User: Which surface of glycerol-3-phosphate cytidylyltransferase from Roseobacteraceae does this nanobody cover?

Target: MSSRIVLTYGSFDLFHQGHARLLQRLSMMGSELIVGCSTDAYNERMGVPAVTSYAQRRLTLESCRFVSRVIAEQDMEQKYTDIINYNISVFAMGDEWKGQFDHLEDITQVVYVPRDEMIGQRRPFHAMPQTKLRAVAAG

Starting nanobody: QVQLVESGGGLVQAGGSLRLSCAASGFEDDDRSNAWYRQAPGKEREWVAAIIALPGEIKYADSVKGRFTISRDNAKNTVYLQMNSLKPEDTAVYYCYVAGFYRYWGQGTQVTVSA

Structure prediction before any mutation:
């Protein structure tokens, strides 16, 4: 089995253990985890300026043992190109985005990670199946 | 279910003080991060103060350092913003923000500082 690269995006601003648990869950879905960390300019355009600078947010992510590589998120449109350029096997986002990235299913597996409604209870990590390549049986 | 309920806004004269509260429910641990943002009419939303859970840090925007204090009472699941020495430029809608597994916003509370 060759490498299986997972890609996710987020600001990872105001870092906390929930972010760390998410990164751990995602890292277990493949051999490598790439994180697209939003730039400060991107966050301002989206209406939620980051408290912590991009440079520091990137450093925090690069220091996380679950993260293989950090790339910049600068543009809403970059995801298709990133998936191709980095040979992404799994594109994962939180399920608040459910349905919004389904157009990427033609080039990668799209997974929406379910909301942990009991964030404060420190539930054991387990992947919830939210599979969705439209399984068109080729075989 | 997560809910954020903000209170404590109002009208105050310059030089006065207000304390904003953000009562949170549906959170059962203290590893979350908290922030206050504000937005004045015709301006972009800006962060004001934050508690960053990892590595355990409190930050303030330069415009409010020394005047505002963010704090959290984990027993009450409530985050506070103590605002002292208020200025007319502090007039804005103030939003409570909780960074958990997802991002949670309050609906905002108006603070108006008259000259």
């Amino acid at each position: 089995m060759s490498s299986r690269i997972v890609l996710t995006y987020g600001s990872f601003d105001l870092f906390h253990q929930g972010h760390a648990r998410l990164l751990q869950r995602l890292s277990m879905m493949g051999s490598e985890l790439i994180v697209g960390c939003s730039t400060d300019a991107y966050n301002e355009r989206m209406g939620v300026p980051a408290v912590t600078s991009y440079a520091q947010r990137r450093l925090t992510l690069e220091s996380c043992r679950f993260v293989s590589r950090v790339i910049a998120e600068q543009d809403m449109e970059q995801k298709y190109t990133d998936i191709i350029n980095y040979n992404i096997s799994v594109f994962a986002m939180g399920d608040e985005w459910k349905g919004q990235f389904d157009h990427l299913e033609d080039i990668t597996q799209v997974v929406y990670v379910p909301r942990d409604e009991m964030i404060g209870q420190r539930r054991p990590f387990h992947a919830m199946p939210q599979t969705k390549l439209r399984a068109v049986a080729a075989g | 279910q997560v809910q954020l309920v903000e209170s404590g806004g109002g009208l105050v004269q310059a030089g006065g003080s207000l304390r904003l509260s953000c009562a949170a429910s549906g959170f059962e641990d203290d590893d979350r991060s908290n922030a206050w943002y504000r937005q004045a009419p015709g301006k972009e939303r800006e962060w004001v103060a934050a508690i960053i859970a990892l590595p355990g840090e409190i930050k303030y925007a330069d415009s409010v350092k020394g005047r505002f204090t963010i704090s959290r009472d984990n027993a009450k699941n409530t985050v506070y913003l103590q605002m002292n020495s208020l200025k007319p430029e502090d007039t804005a809608v103030y939003y409570c923000y909780v960074a958990g597994f997802y991002r949670y916003w309050g609906q905002g509370t108006q603070v108006t500082v008259s000259a």

Advisor: Mostly loops. At the centre are the target's L14, F15 and H16, met by all three of the binder's variable loops, or CDRs. The target's stretch from V48 to V51 lies against CDR2 and framework residues Y37, W47 and W105, while CDR3 reaches the target's D95, E96 and R115. Numbering runs sequentially along each chain, without an antibody scheme. All structures and binding effects here are computed, not measured.

User: Rate E28T/G100S as a modification to the binder.

Advisor: Beneficial, the predictions say, so it becomes the baseline. In CDR1, E28 brushes the target's G120 and Q121, whereas T28 brushes E117. In CDR3, position 100 hydrogen-bonds through its backbone to the target's H16 as either glycine or serine. These contacts do not explain the gain, and neither edit can be credited alone.

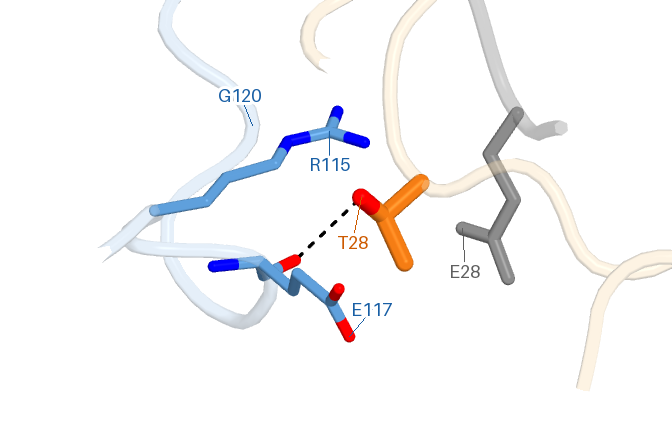
E28T near target R115, E117 and G120, with the old binder laid onto the new pose, the old side chain gray, the new one orange and target residues blue. Throughout, dashed lines are the polar contacts of just the one model drawn; the description keeps to bonds found in a majority of the models.

User: Claim: adding A99S makes a better binder than the baseline. Agree or disagree?

Advisor: Agree, it is predicted to bind far better. In the baseline, this CDR3 alanine simply rests against the target's L14. Serine keeps that contact and, as the binder repositions, hydrogen-bonds to the target's H16 through both backbone and side chain. A small hydroxyl group plausibly suits a tight spot beside a histidine. A99S is carried forward.

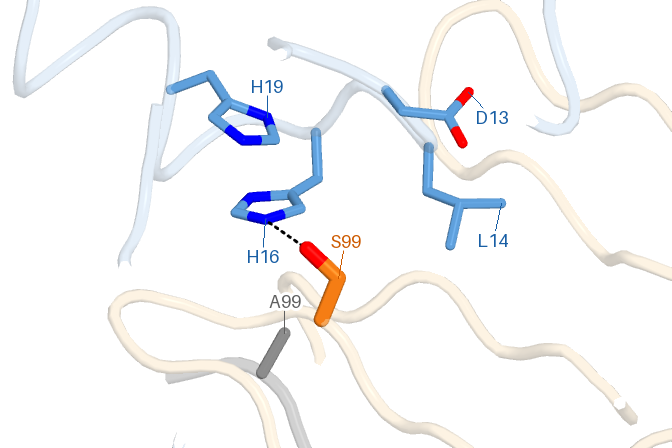
A99S beside target D13, L14, H16 and H19.

User: How does S99P look for binding?

Advisor: Poor; predicted binding deteriorates sharply. Proline retains the L14 contact and a backbone bond to the target's H16, but has no hydroxyl to offer. The binder moves, and although its F101 gains the target's L22 and G94, its A35 leaves L14, and its A53 and S100 lose backbone bonds to F15 and H16 respectively. The rigid ring may distort the loop. Serine stays.

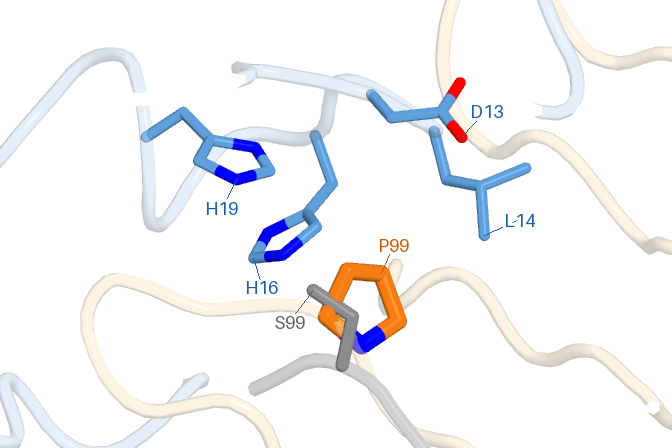
S99P with target D13, L14, H16 and H19.

User: Determine whether Y102F retains, exceeds or falls short of the baseline's binding.

Advisor: It falls short in the predictions. Y102 in CDR3 hydrogen-bonds to the target's D95 and Q130 and lies against E96, R115 and Q130. Phenylalanine keeps only the packing with E96 and R115. Since the two side chains differ by just a hydroxyl, that group probably helps on this polar patch.

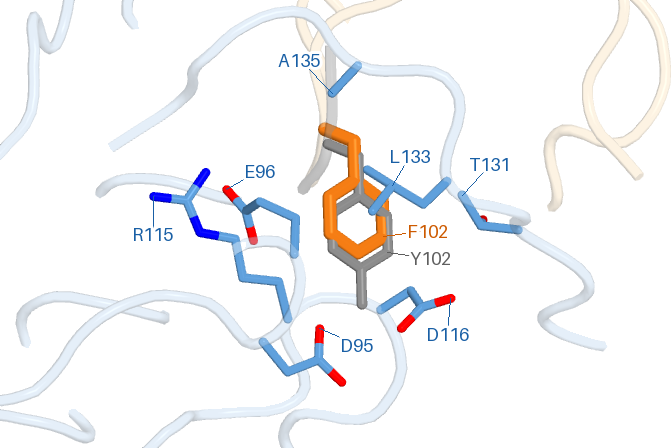
Y102F near target D95, E96, R115 and D116.

User: What is the net effect on binding of D31S?

Advisor: No net effect is predicted, so D31 stays. This CDR1 aspartate touches the target's Q17 and forms a salt bridge with R21. Serine gives up the bridge but still touches Q17 and adds a hydrogen bond to its backbone. One polar interaction may compensate for the other.

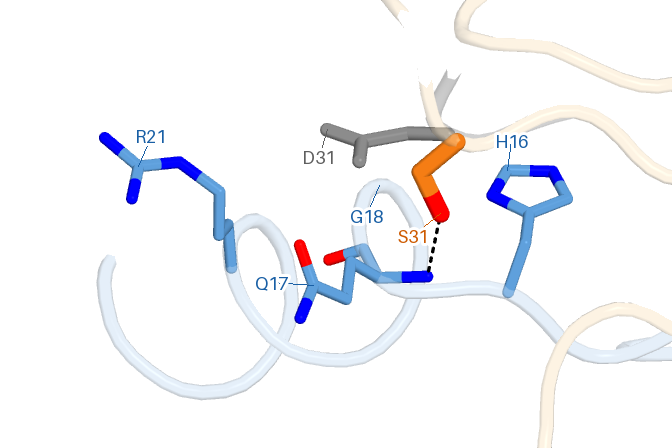
D31S beside target Q17, G18 and R21.

User: I need a binder at least as good as the baseline. Does G26R clear that bar?

Advisor: Yes, it is expected to match it, though it is not adopted. G26 in CDR1 only grazes the target's M128, and arginine finds no lasting partner in the altered pose. A long, charged side chain seems to add little at this edge of the interface.

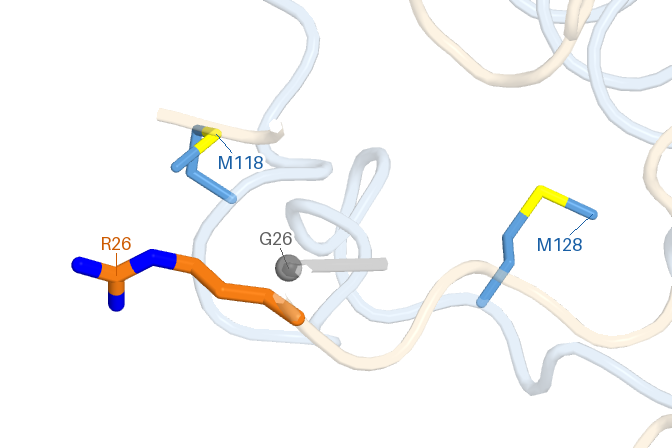
G26R with target M118 and M128.

User: How would you rate S99T?

Advisor: Harmful to predicted binding. Threonine still meets the target's L14 and hydrogen-bonds to H16, but the binder shifts and this residue's backbone bond to H16 disappears. The extra methyl group may prevent the close fit that serine allows, so a hydroxyl alone appears insufficient.

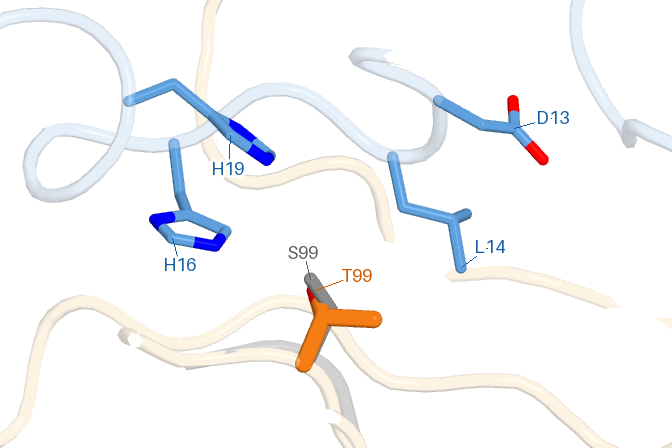
S99T among target D13, L14, H16 and H19.

User: Suppose I claim that the L54Q variant binds better than the baseline. Do you agree?

Advisor: I disagree; it is predicted to bind far worse. L54 in CDR2 nestles against the target's F15 and H16 and pairs backbone to backbone with F15. Glutamine holds no stable contact. As the binder moves, its S33 and A53 also lose their bonds to F15's backbone, and its A35 leaves L14. Leucine's nonpolar surface probably anchors this region in a way a polar amide cannot.

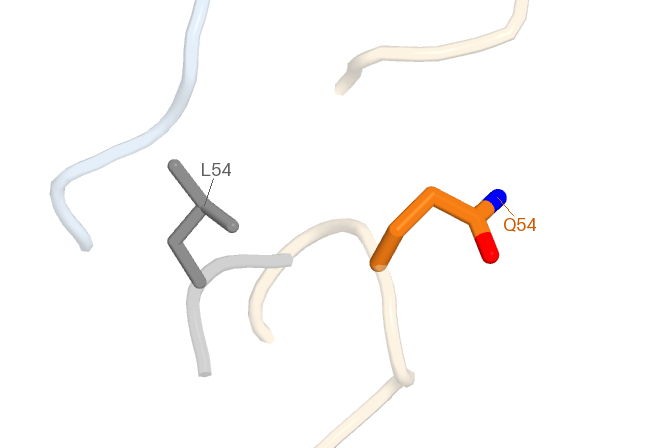
L54Q with the old binder laid onto the new pose and no target residue close enough to draw.

User: How does R103K look?

Advisor: Unremarkable, with computed binding about unchanged. R103 in CDR3 leans on the target's A138, whereas lysine, in a shifted pose, only skims S11. That particular contact therefore seems dispensable. Both side chains are long and positively charged, which may be why they can be exchanged. The baseline keeps arginine.

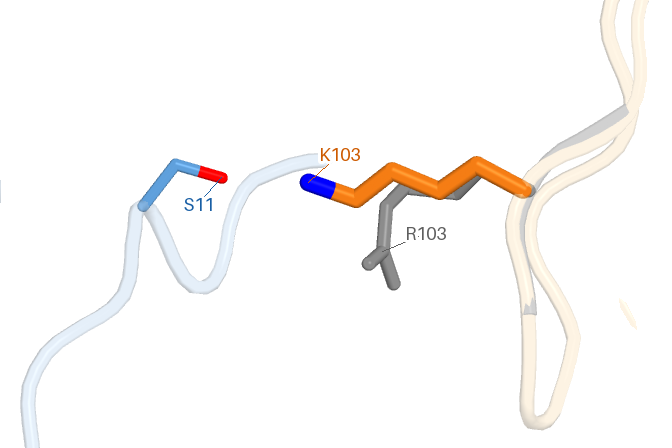
R103K near target S11, with the old binder laid onto the new pose.

User: Does L54F/R103Q retain, exceed or fall short of the baseline's binding?

Advisor: It falls far short, as modelled. F54 keeps its backbone bond and packing with the target's F15 but trades H16 for L133, while Q103 loses A138 without a steady replacement. In the rearranged complex, the binder's A35 leaves L14, its A53 loses the backbone bond to F15, and its F101 exchanges P114 for R21 and D116. This variant alone cannot divide the blame between the edits.

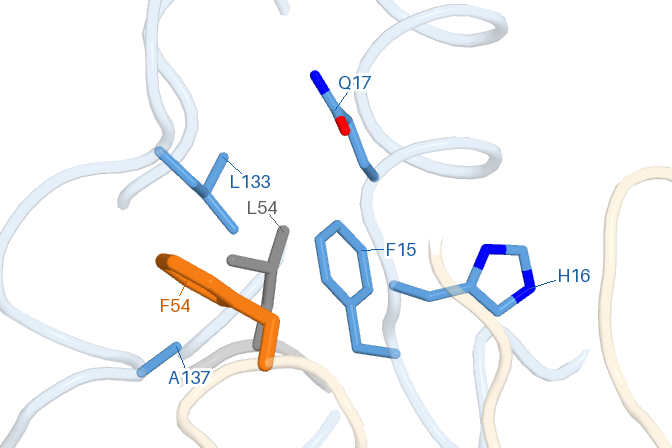
L54F beside target F15, H16, Q17 and L133.

User: What is the net effect of R103Q by itself?

Advisor: A net loss in predicted binding. Glutamine again lets go of the target's A138, the binder resettles, and its A35 comes away from L14. Since lysine is tolerated, the missing positive charge is a reasonable suspect. The loss is smaller than with L54F/R103Q, suggesting that L54F does harm of its own in that pair.

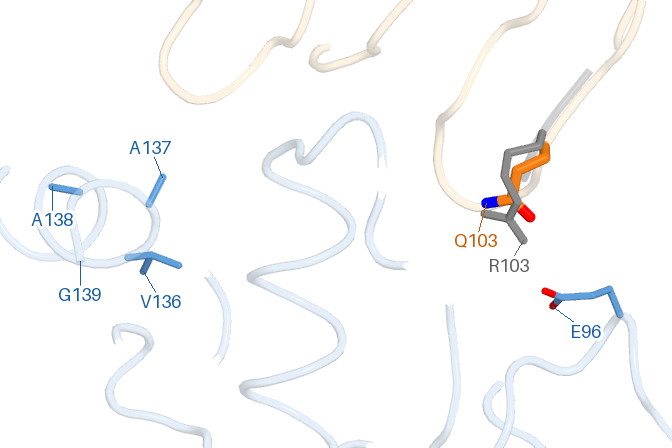
R103Q with target E96, A137 and A138.

User: Does K59T/Y102W meet the bar of binding at least as well as the baseline?

Advisor: No, it is predicted to fall far below it. In the baseline, K59 in CDR2 lies along the target's V51 and hydrogen-bonds to its backbone, while Y102 bonds to D95 and Q130. The variant cannot be placed reliably on the target, so its contacts are unknown. Threonine may be too short or tryptophan too bulky, but their effects cannot be separated.

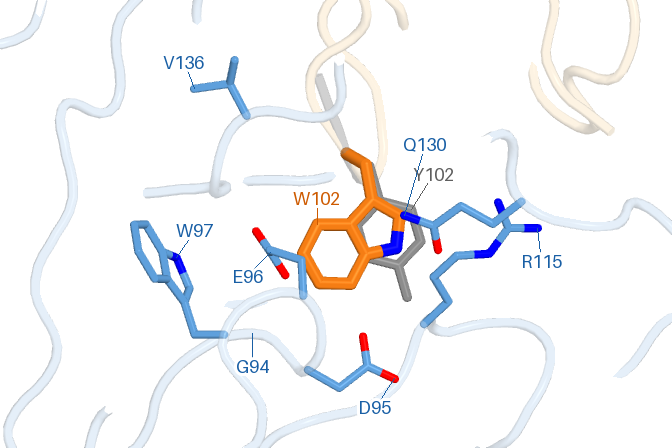
Y102W near target D95, E96, R115 and Q130, with the variant laid onto the earlier design's pose.

User: Rate Y97F/F101I for binding.

Advisor: Neutral, going by the predictions, and neither CDR3 edit is kept. F97 preserves tyrosine's contact with the target's L14 and adds V48. F101 sits against the target's P114 and R115; in the adjusted pose, I101 sits against R115 and D116 and bonds to R115 through its own backbone. Both positions may accept other hydrophobic side chains, although opposing effects could be cancelling.

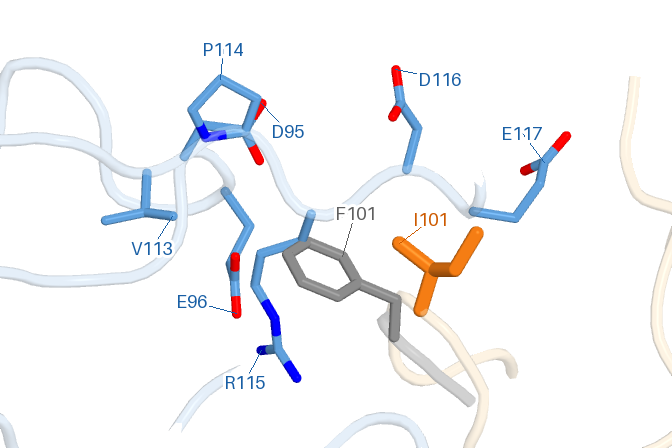
F101I beside target P114, R115 and D116.

User: Claim: the R103W variant outbinds the baseline. Agree or disagree?

Advisor: Disagree; its modelled binding is worse. Tryptophan rests on the target's A137 instead of A138, the binder moves, and its F101 loses P114. A large ring evidently finds some packing here, but the results with lysine, glutamine and tryptophan together suggest that positive charge matters more.

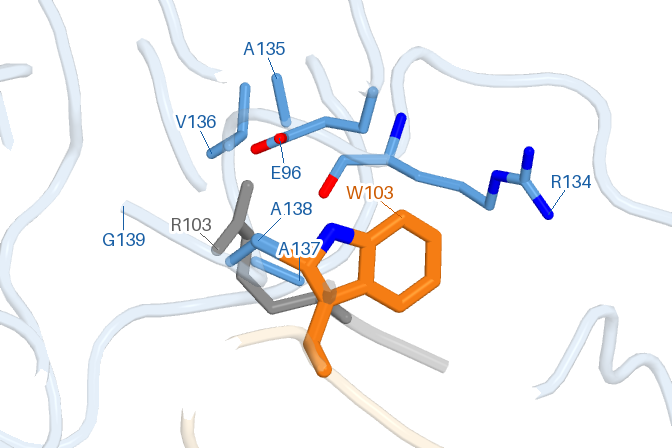
R103W near target E96, A137 and A138.

User: How does R32Y look for binding?

Advisor: Promising: predicted binding improves, and R32Y joins the baseline. R32 in CDR1 has no consistent target partner, and tyrosine makes only glancing contact with the target's H16. Nearby, however, the binder's D29 gains a salt bridge with the target's R115. The benefit may be indirect, with the removal of arginine freeing D29 or reshaping the loop.

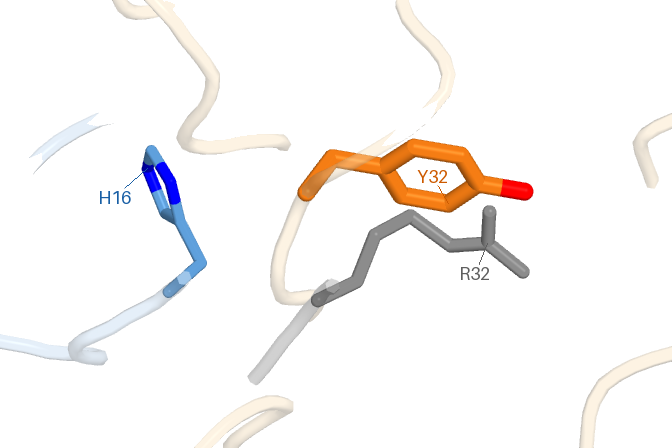
R32Y beside target H16.

User: Determine whether L54F/S99D retains, exceeds or falls short of this new baseline.

Advisor: It is computed to fall short. F54 still holds the target's F15 but loses leucine's contacts with H16 and Q17. D99 keeps serine's interactions with L14 and H16 and adds packing against H16. The binder also shifts, parting its A35 from L14 and its I52 from F15. A poor fit for phenylalanine would agree with the earlier L54F pair, but neither edit is isolated here.

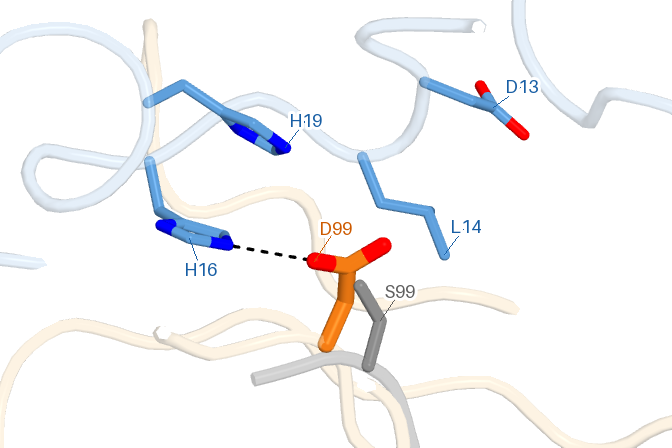
S99D with target D13, L14, H16 and H19.

User: What net effect does A50N have?

Advisor: A large net loss in expected binding. A50 in CDR2 sets its methyl group against the target's V51. With asparagine, no dependable arrangement of the complex emerges, so there are no new contacts to read. A larger, polar side chain probably fits badly at this close hydrophobic contact.

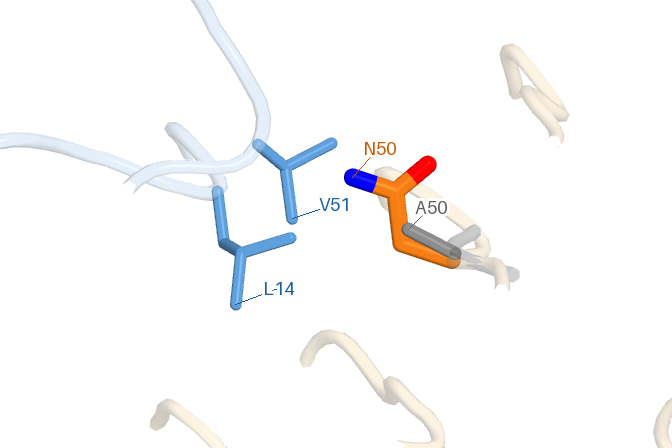
A50N near target L14 and V51, with the variant laid onto the earlier design's pose.

User: I need binding no weaker than the baseline's. Does A53I deliver that?

Advisor: No, it falls short in the predictions. Both alanine and isoleucine at this CDR2 position touch the target's H16, so the contacts do not explain the loss. The binder does sit differently, perhaps to accommodate the branched side chain. Alanine stays.

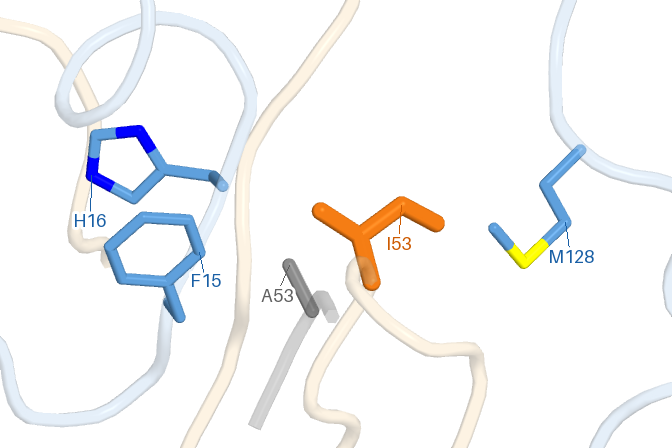
A53I beside target F15, H16 and M128.

User: Which design is best overall?

Advisor: The E28T/R32Y/A99S/G100S variant, which is predicted to bind far better than the starting nanobody.

Its sequence: QVQLVESGGGLVQAGGSLRLSCAASGFTDDDYSNAWYRQAPGKEREWVAAIIALPGEIKYADSVKGRFTISRDNAKNTVYLQMNSLKPEDTAVYYCYVSSFYRYWGQGTQVTVSA

Its interface is modelled with confidence. In this complex, the binder's T28 hydrogen-bonds to the target's R115 alongside the D29 salt bridge. The binder's R103 forms a salt bridge with the target's E96, which fits the apparent preference for positive charge there.

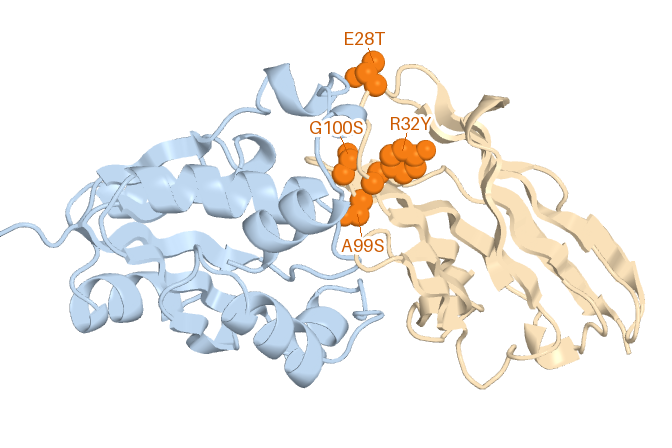
The whole final complex, with the target pale blue, the binder pale orange and side chains that differ from the start as orange spheres.

User: So what does this target want from a binder?

Advisor: The predictions favor a close fit around the target's L14, F15 and H16. On the binder, that means serine at 99 for hydrogen bonding, leucine at 54 for nonpolar packing and a small alanine at 53, supported by S33, A35 and I52. Against the target's V48 to V51, they favor a small, nonpolar side chain at binder position 50, with Y37, W47, K59 and W105 supplying the surrounding contacts.

Near the target's D95, E96 and R115, they favor tyrosine with its hydroxyl at binder position 102 and arginine or lysine at 103. Tyrosine at 32 helps, perhaps indirectly, and T28 and S100 are supported only as a pair. Positions 26 and 31 appear more forgiving, as do 97 and 101 when changed together.

The predictions argue against proline or threonine at 99, glutamine and probably phenylalanine at 54, added bulk at 50 or 53, and removing the hydroxyl at 102 or the charge at 103.